The target was a bacterial DUF4258 domain-containing protein, possibly just one domain of it: MKWAVIFHPHAQMRMRERGAEEDEVRATIEQGEQFPATYGRTGFRRNFSFGRHRRGSFYETKQVEAYAEPQGEDWLVVTVVTRFF

The starting binder was an antibody Fv: VH: DVQLQESGPSLVKPSQTLSLTCSVTGDSVSSGDWSWIRKFPGNRLEYMGYVFDDGTTNYNPSLKSRISITRDTSKNQYYLDLNSVTTEDTATYYCANFFLDYWGQGTLVTVSA VL: DIVLTQSPATLSVTPGNSVSLSCRASQSVERFLHWYQQKSHESPRLLIKAASTLVSGIPSRFSGSGSGTDFTLSINSVETEDFGMYFCQQDYSLPYTFGGGTKLEIK

Residues are numbered sequentially along each chain, not by an antibody scheme. Binder residues carry a VH or VL label, and unlabelled ones belong to the target. The structures are all predictions, and every verdict on binding was computed from them rather than measured.

The site comprised a helical stretch (P9, H10, M13, R14, R18), strand residues (I6, F7, R41, E69, Q71, L76, V78) and the loop residues H8 and Y39. In the starting model, VH CDR-H2 faced the helical arginines, while CDR-H3 reached H10, Y39, R41 and V78. VL covered H8, P9 and the strand surface around E69, Q71 and L76.

## VH D53W, VH D54E and VL D91S

The first mutant combined VH D53W and VH D54E in CDR-H2 with VL D91S in CDR-L3, and predicted binding was reduced. VH D53 had formed salt bridges with R14 and R18, and VH D54 with R14. VL D91 had hydrogen-bonded to H8 and lain against it. Trading a carboxylate for a bulky indole beside the arginines was a plausible cost, but the mutant could not be placed reliably, and no substitution could be singled out. The starting design remained the running best.

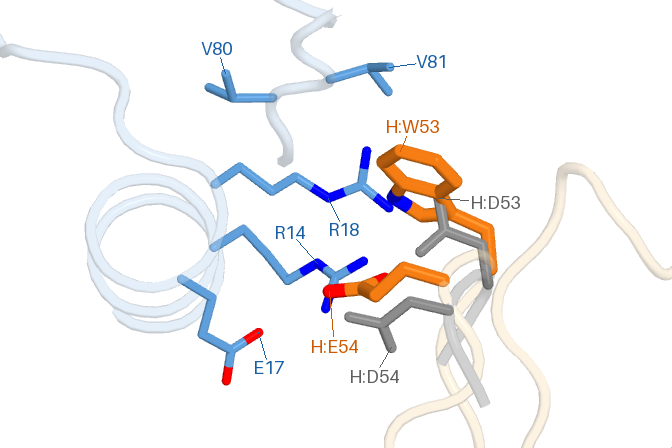
VH D53W and VH D54E laid onto the earlier pose near R14, E17 and R18, with old side chains gray, new ones orange and target residues blue. The close-ups each come from a single predicted structure, whose polar contacts are dashed; a bond that most other predictions lack is treated as absent in the text.

## VH D53E, VL D91E and VL Y92M

With VH D53E, VL D91E and VL Y92M, the modelled interaction got weaker. Both acids kept their charge but grew by a methylene, which may have spoiled the fit of VH D53 to the arginines or of VL D91 to H8. Methionine also removed the ring that VL Y92 had rested on P9. No trustworthy pose emerged to separate these possibilities, and the mutant was dropped.

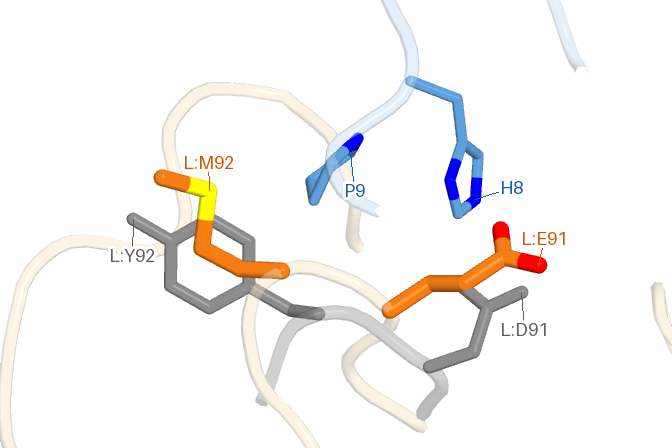
VL D91E and VL Y92M beside H8 and P9.

## VH F98M, VH Y102D and VL Y92A

Making VH F98M and VH Y102D in CDR-H3 together with VL Y92A gave a predicted loss. Each removed an aromatic ring from the interface: VH F98 from H10, VH Y102 from Y39 and VL Y92 from P9. The binding geometry became uncertain, so lost ring packing was only a likely explanation for the set as a whole. None was kept.

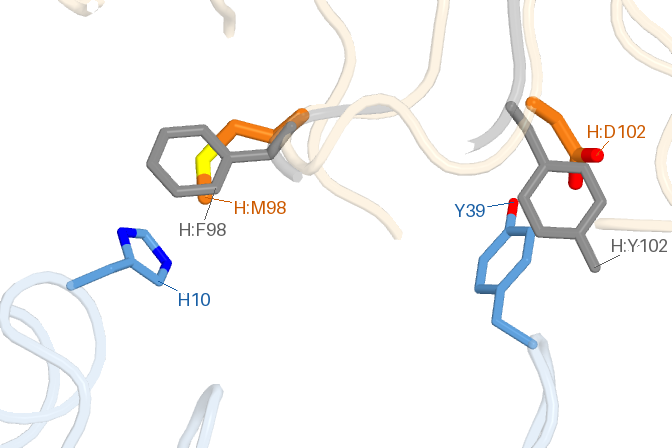
VH Y102D and VH F98M with Y39 and H10.

## VL F32N

VL F32N, alone in CDR-L1, was predicted to be harmful. The phenylalanine had nestled against H8, P9 and L76, bridging loop, helix and strand. The mutant had no well-defined pose, but a small polar amide would presumably cover this largely nonpolar patch poorly. VL F32 stayed.

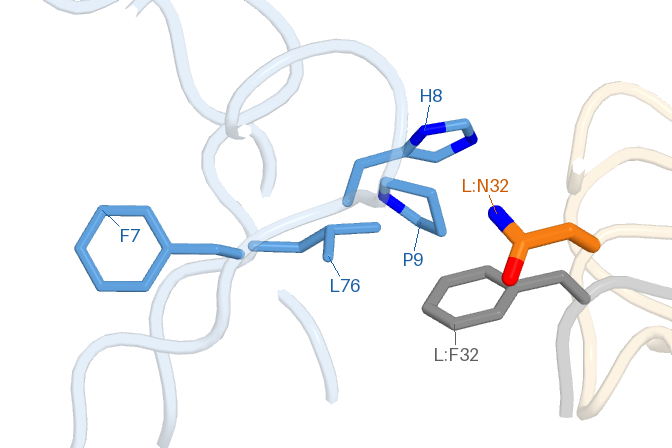
VL F32N among F7, H8, P9 and L76.

## VH F98Y

Predicted binding was essentially unchanged by VH F98Y. Tyrosine lay against H10 as phenylalanine had, suggesting that the ring did the work and the hydroxyl was merely tolerated. The starting design was retained.

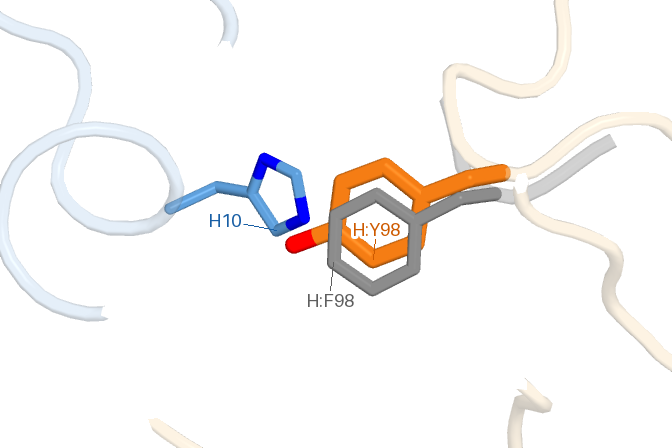
VH F98Y next to H10.

## VL R31I

The CDR-L1 mutant VL R31I was expected to be a stronger binder. Arginine had both packed against Q71 and hydrogen-bonded to it. Isoleucine kept only the packing, but VL T53 in CDR-L2 now supplied a hydrogen bond to Q71. A compact hydrophobic side chain may have supported the glutamine while leaving its amide free for another partner. This mutant became the running best.

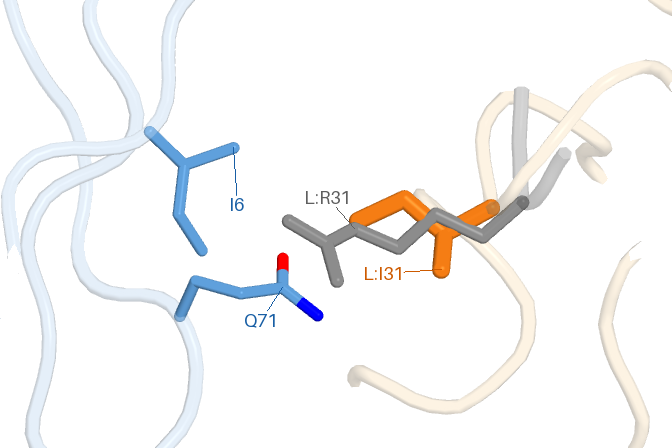
VL R31I near I6 and Q71.

## VH Y102F, VL F32K and VL A50N

A large predicted loss followed from VH Y102F, VL F32K and VL A50N together. The first removed a hydroxyl from the ring on Y39, and the second put a charge where phenylalanine had covered H8, P9 and L76. The third enlarged a CDR-L2 residue that had only grazed Q71 and L76. Given the asparagine result, VL F32K was the natural suspect, though it was not isolated and no dependable pose was found. All three were discarded.

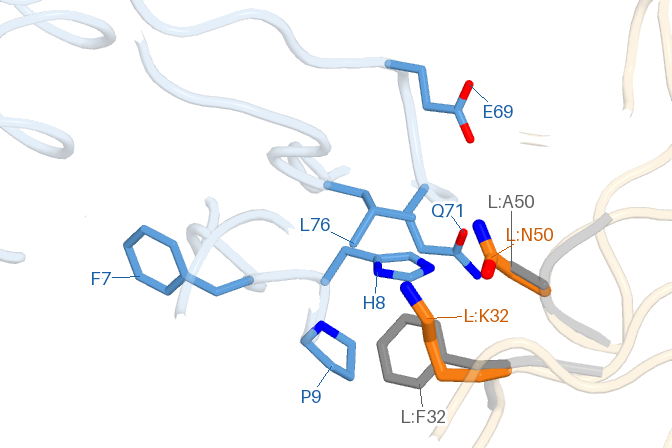
VL F32K and VL A50N laid onto the earlier pose near H8, P9, Q71 and L76.

## VL I31V

Trimming the isoleucine with VL I31V made the modelled interaction weaker. Valine scarcely reached Q71, and the hydrogen bond from VL T53 disappeared. Hydrophobicity and branching were apparently insufficient without isoleucine's extra carbon, so VL I31 stayed.

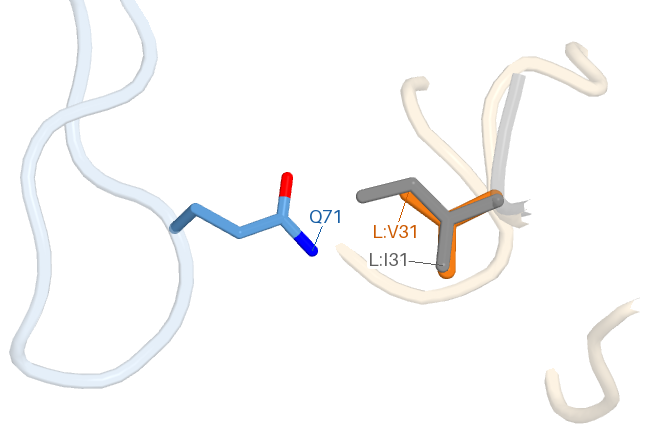
VL I31V beside Q71.

## VH D54N

VH D54N was predicted to be harmless, with no clear benefit either. The salt bridge to R14 gave way to a hydrogen bond with E17, and VH N97 stopped packing against Y39. An amide can partner a glutamate where a carboxylate would be repelled, so the changes may have roughly cancelled. The running best kept its aspartate.

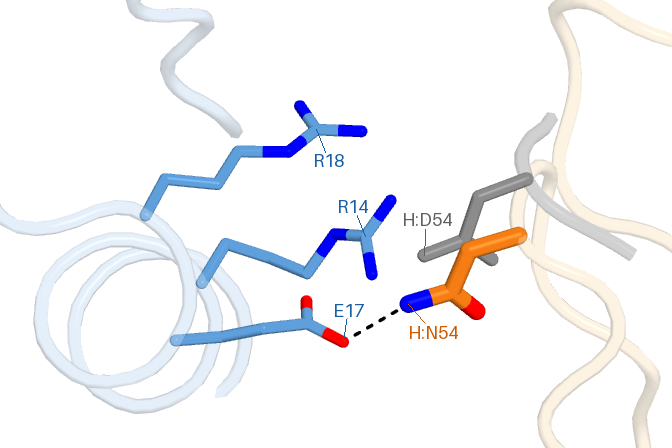
VH D54N with R14, E17 and R18.

## VH F98R

For VH F98R, predicted binding was reduced. Arginine still lay against H10 and even added a hydrogen bond to it, so the contacts alone did not explain the result. Since phenylalanine and tyrosine had fared alike, a neutral, rigid ring probably suited the histidine better than a flexible cation that is costly to desolvate. The substitution was not carried forward.

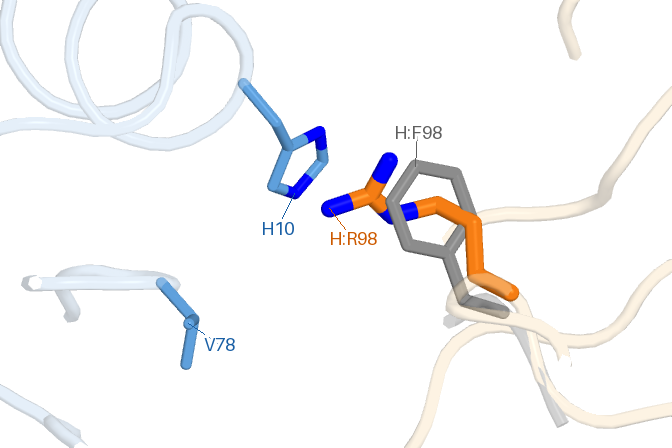
VH F98R near H10 and V78.

## VL I31Y

VL I31Y was expected to give a weaker binder. Tyrosine made no persistent contact with the target, and VL T53 again lost its hydrogen bond to Q71. The larger ring seemed unable to use the space that isoleucine filled, and the running best stood.

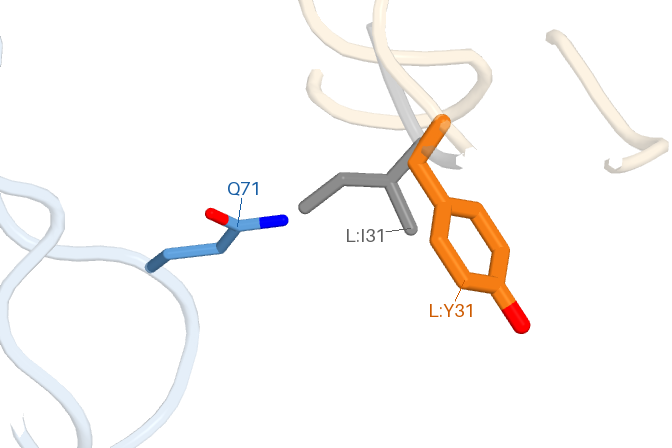
VL I31Y and the target's Q71.

## VH G32S, VH F99W and VL E30Q

Together, VH G32S, VH F99W and VL E30Q produced a predicted gain. In CDR-H1, serine brushed Y39 where glycine had made no lasting contact. In CDR-H3, tryptophan met the same residues as phenylalanine had in the running best: H8, H10, R41 and V78. VL position 30, in CDR-L1, stayed clear of the target before and after. The larger ring may have filled its site better, or serine may have steadied its loop, but the contacts revealed little. All three entered the running best.

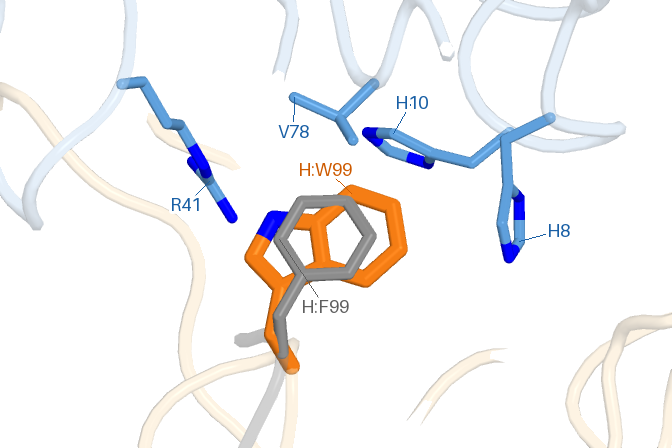
VH F99W among H8, H10, R41 and V78.

## VH F52S, VH W99F and VH D101E

The combination of VH F52S, VH W99F and VH D101E was expected to be a much stronger binder. In CDR-H2, serine gave up phenylalanine's packing on H10, M13 and R14 and hydrogen-bonded to R14 instead. Nearby, VH D33 gained a hydrogen bond to H10, while VH D53 lost its salt bridge to R14. The restored VH F99 packed on just H8 and V78.

VH D101 had bridged to R41 at the start but had no stable contact in the running best. Glutamate recovered that salt bridge, despite lying close to the like charge of E69. Its longer reach and a less crowded helical face were both plausible contributors, though neither was tested alone. This mutant became the running best.

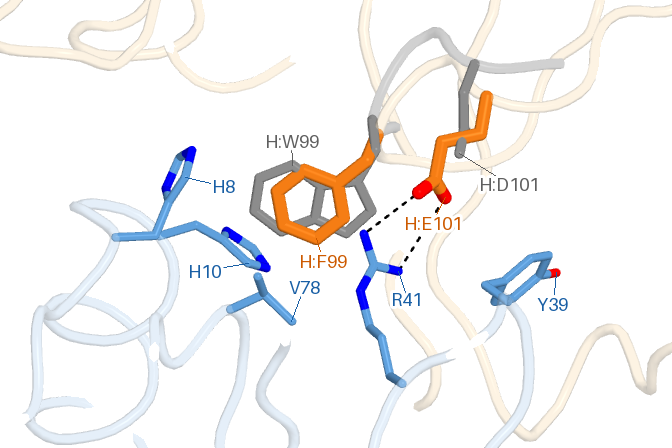
VH W99F and VH D101E with H8, H10, Y39, R41 and V78.

## VH Y50M, VL A50S and VL D91S

The modelled interaction got weaker with VH Y50M, VL A50S and VL D91S. In CDR-H2, VH Y50 had skimmed H10, M13 and R14, whereas methionine skimmed only R14. VL S50 remained marginal, near E69, Q71 and L76. VL S91 kept the hydrogen bond to H8 but not the packing, and VL T53 lost its bond to Q71. Several small losses may have added up, and the set was dropped.

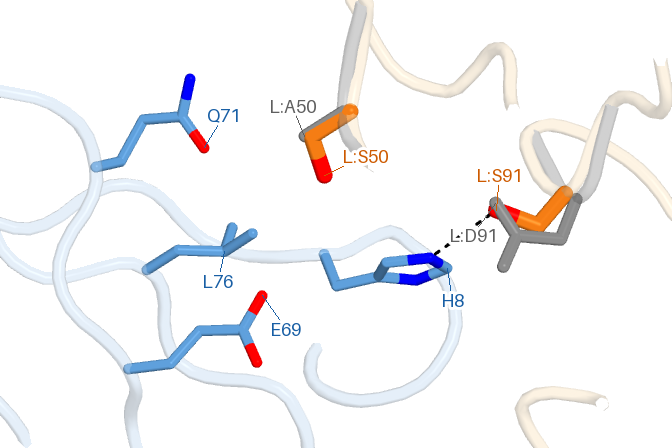
VL D91S and VL A50S near H8, E69, Q71 and L76.

## VL I31R

Restoring the original residue with VL I31R was predicted to be harmful. Arginine regained its hydrogen bond to Q71 and still packed there, but the framework residue VL K49 no longer packed against E69. As before, a direct hydrogen bond from this position seemed worth less than isoleucine's fit, so VL I31 was kept.

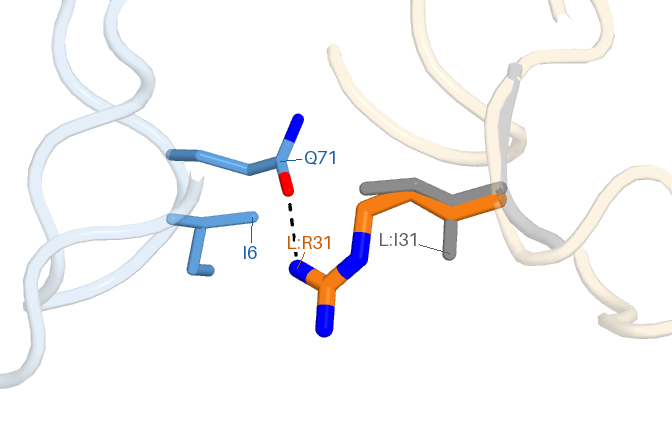
VL I31R alongside I6 and Q71.

## The best design and what the target favors

The best design overall was the one made with VH F52S, VH W99F and VH D101E: VH: DVQLQESGPSLVKPSQTLSLTCSVTGDSVSSSDWSWIRKFPGNRLEYMGYVSDDGTTNYNPSLKSRISITRDTSKNQYYLDLNSVTTEDTATYYCANFFLEYWGQGTLVTVSA VL: DIVLTQSPATLSVTPGNSVSLSCRASQSVQIFLHWYQQKSHESPRLLIKAASTLVSGIPSRFSGSGSGTDFTLSINSVETEDFGMYFCQQDYSLPYTFGGGTKLEIK

It differed from the start by VH G32S, VH F52S, VH D101E, VL E30Q and VL R31I. It was expected to be a much stronger binder, and its interface was modelled with confidence.

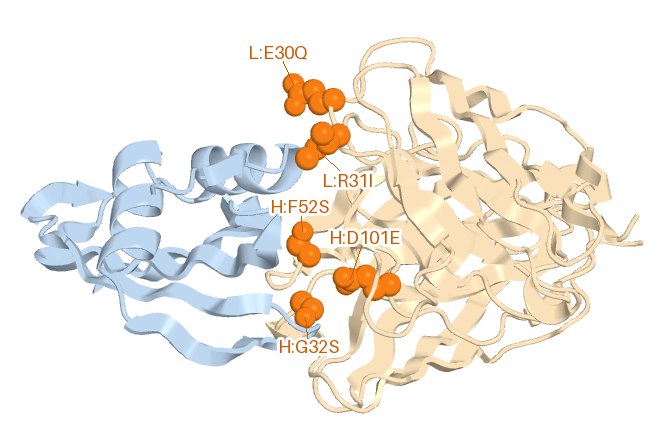
The whole final complex, with the target pale blue, the binder pale orange and side chains that differ from the start as orange spheres.

The predictions favored aromatic rings over the middle of the site. Single substitutions supported phenylalanine at VL 32, against H8, P9 and L76, and phenylalanine or tyrosine at VH 98, against H10. They also favored isoleucine at VL 31, beside Q71, over smaller, aromatic or charged alternatives. The rings of VH F99 on H8 and V78, VH Y102 on Y39 and VL Y92 on P9 completed the packing, though these were only tested in combination.

Around the rings, the best model used complementary polar groups. VH D33 and VH S52 met R14, VH D53 met R18, and VH E101 met R41. VL K49 paired with E69, while VH D27, VL T53 and VL D91 hydrogen-bonded to Y39, Q71 and H8, respectively. VH 54 accepted either an acid or an amide.

The predictions argued against replacing the rings at VL 32 and VH 98 with the polar or charged side chains tried, and against giving up a snug fit for a direct hydrogen bond from arginine. Every mutant that altered VH D53, VL D91 or VL Y92 was also predicted to be weaker, although each carried other substitutions too.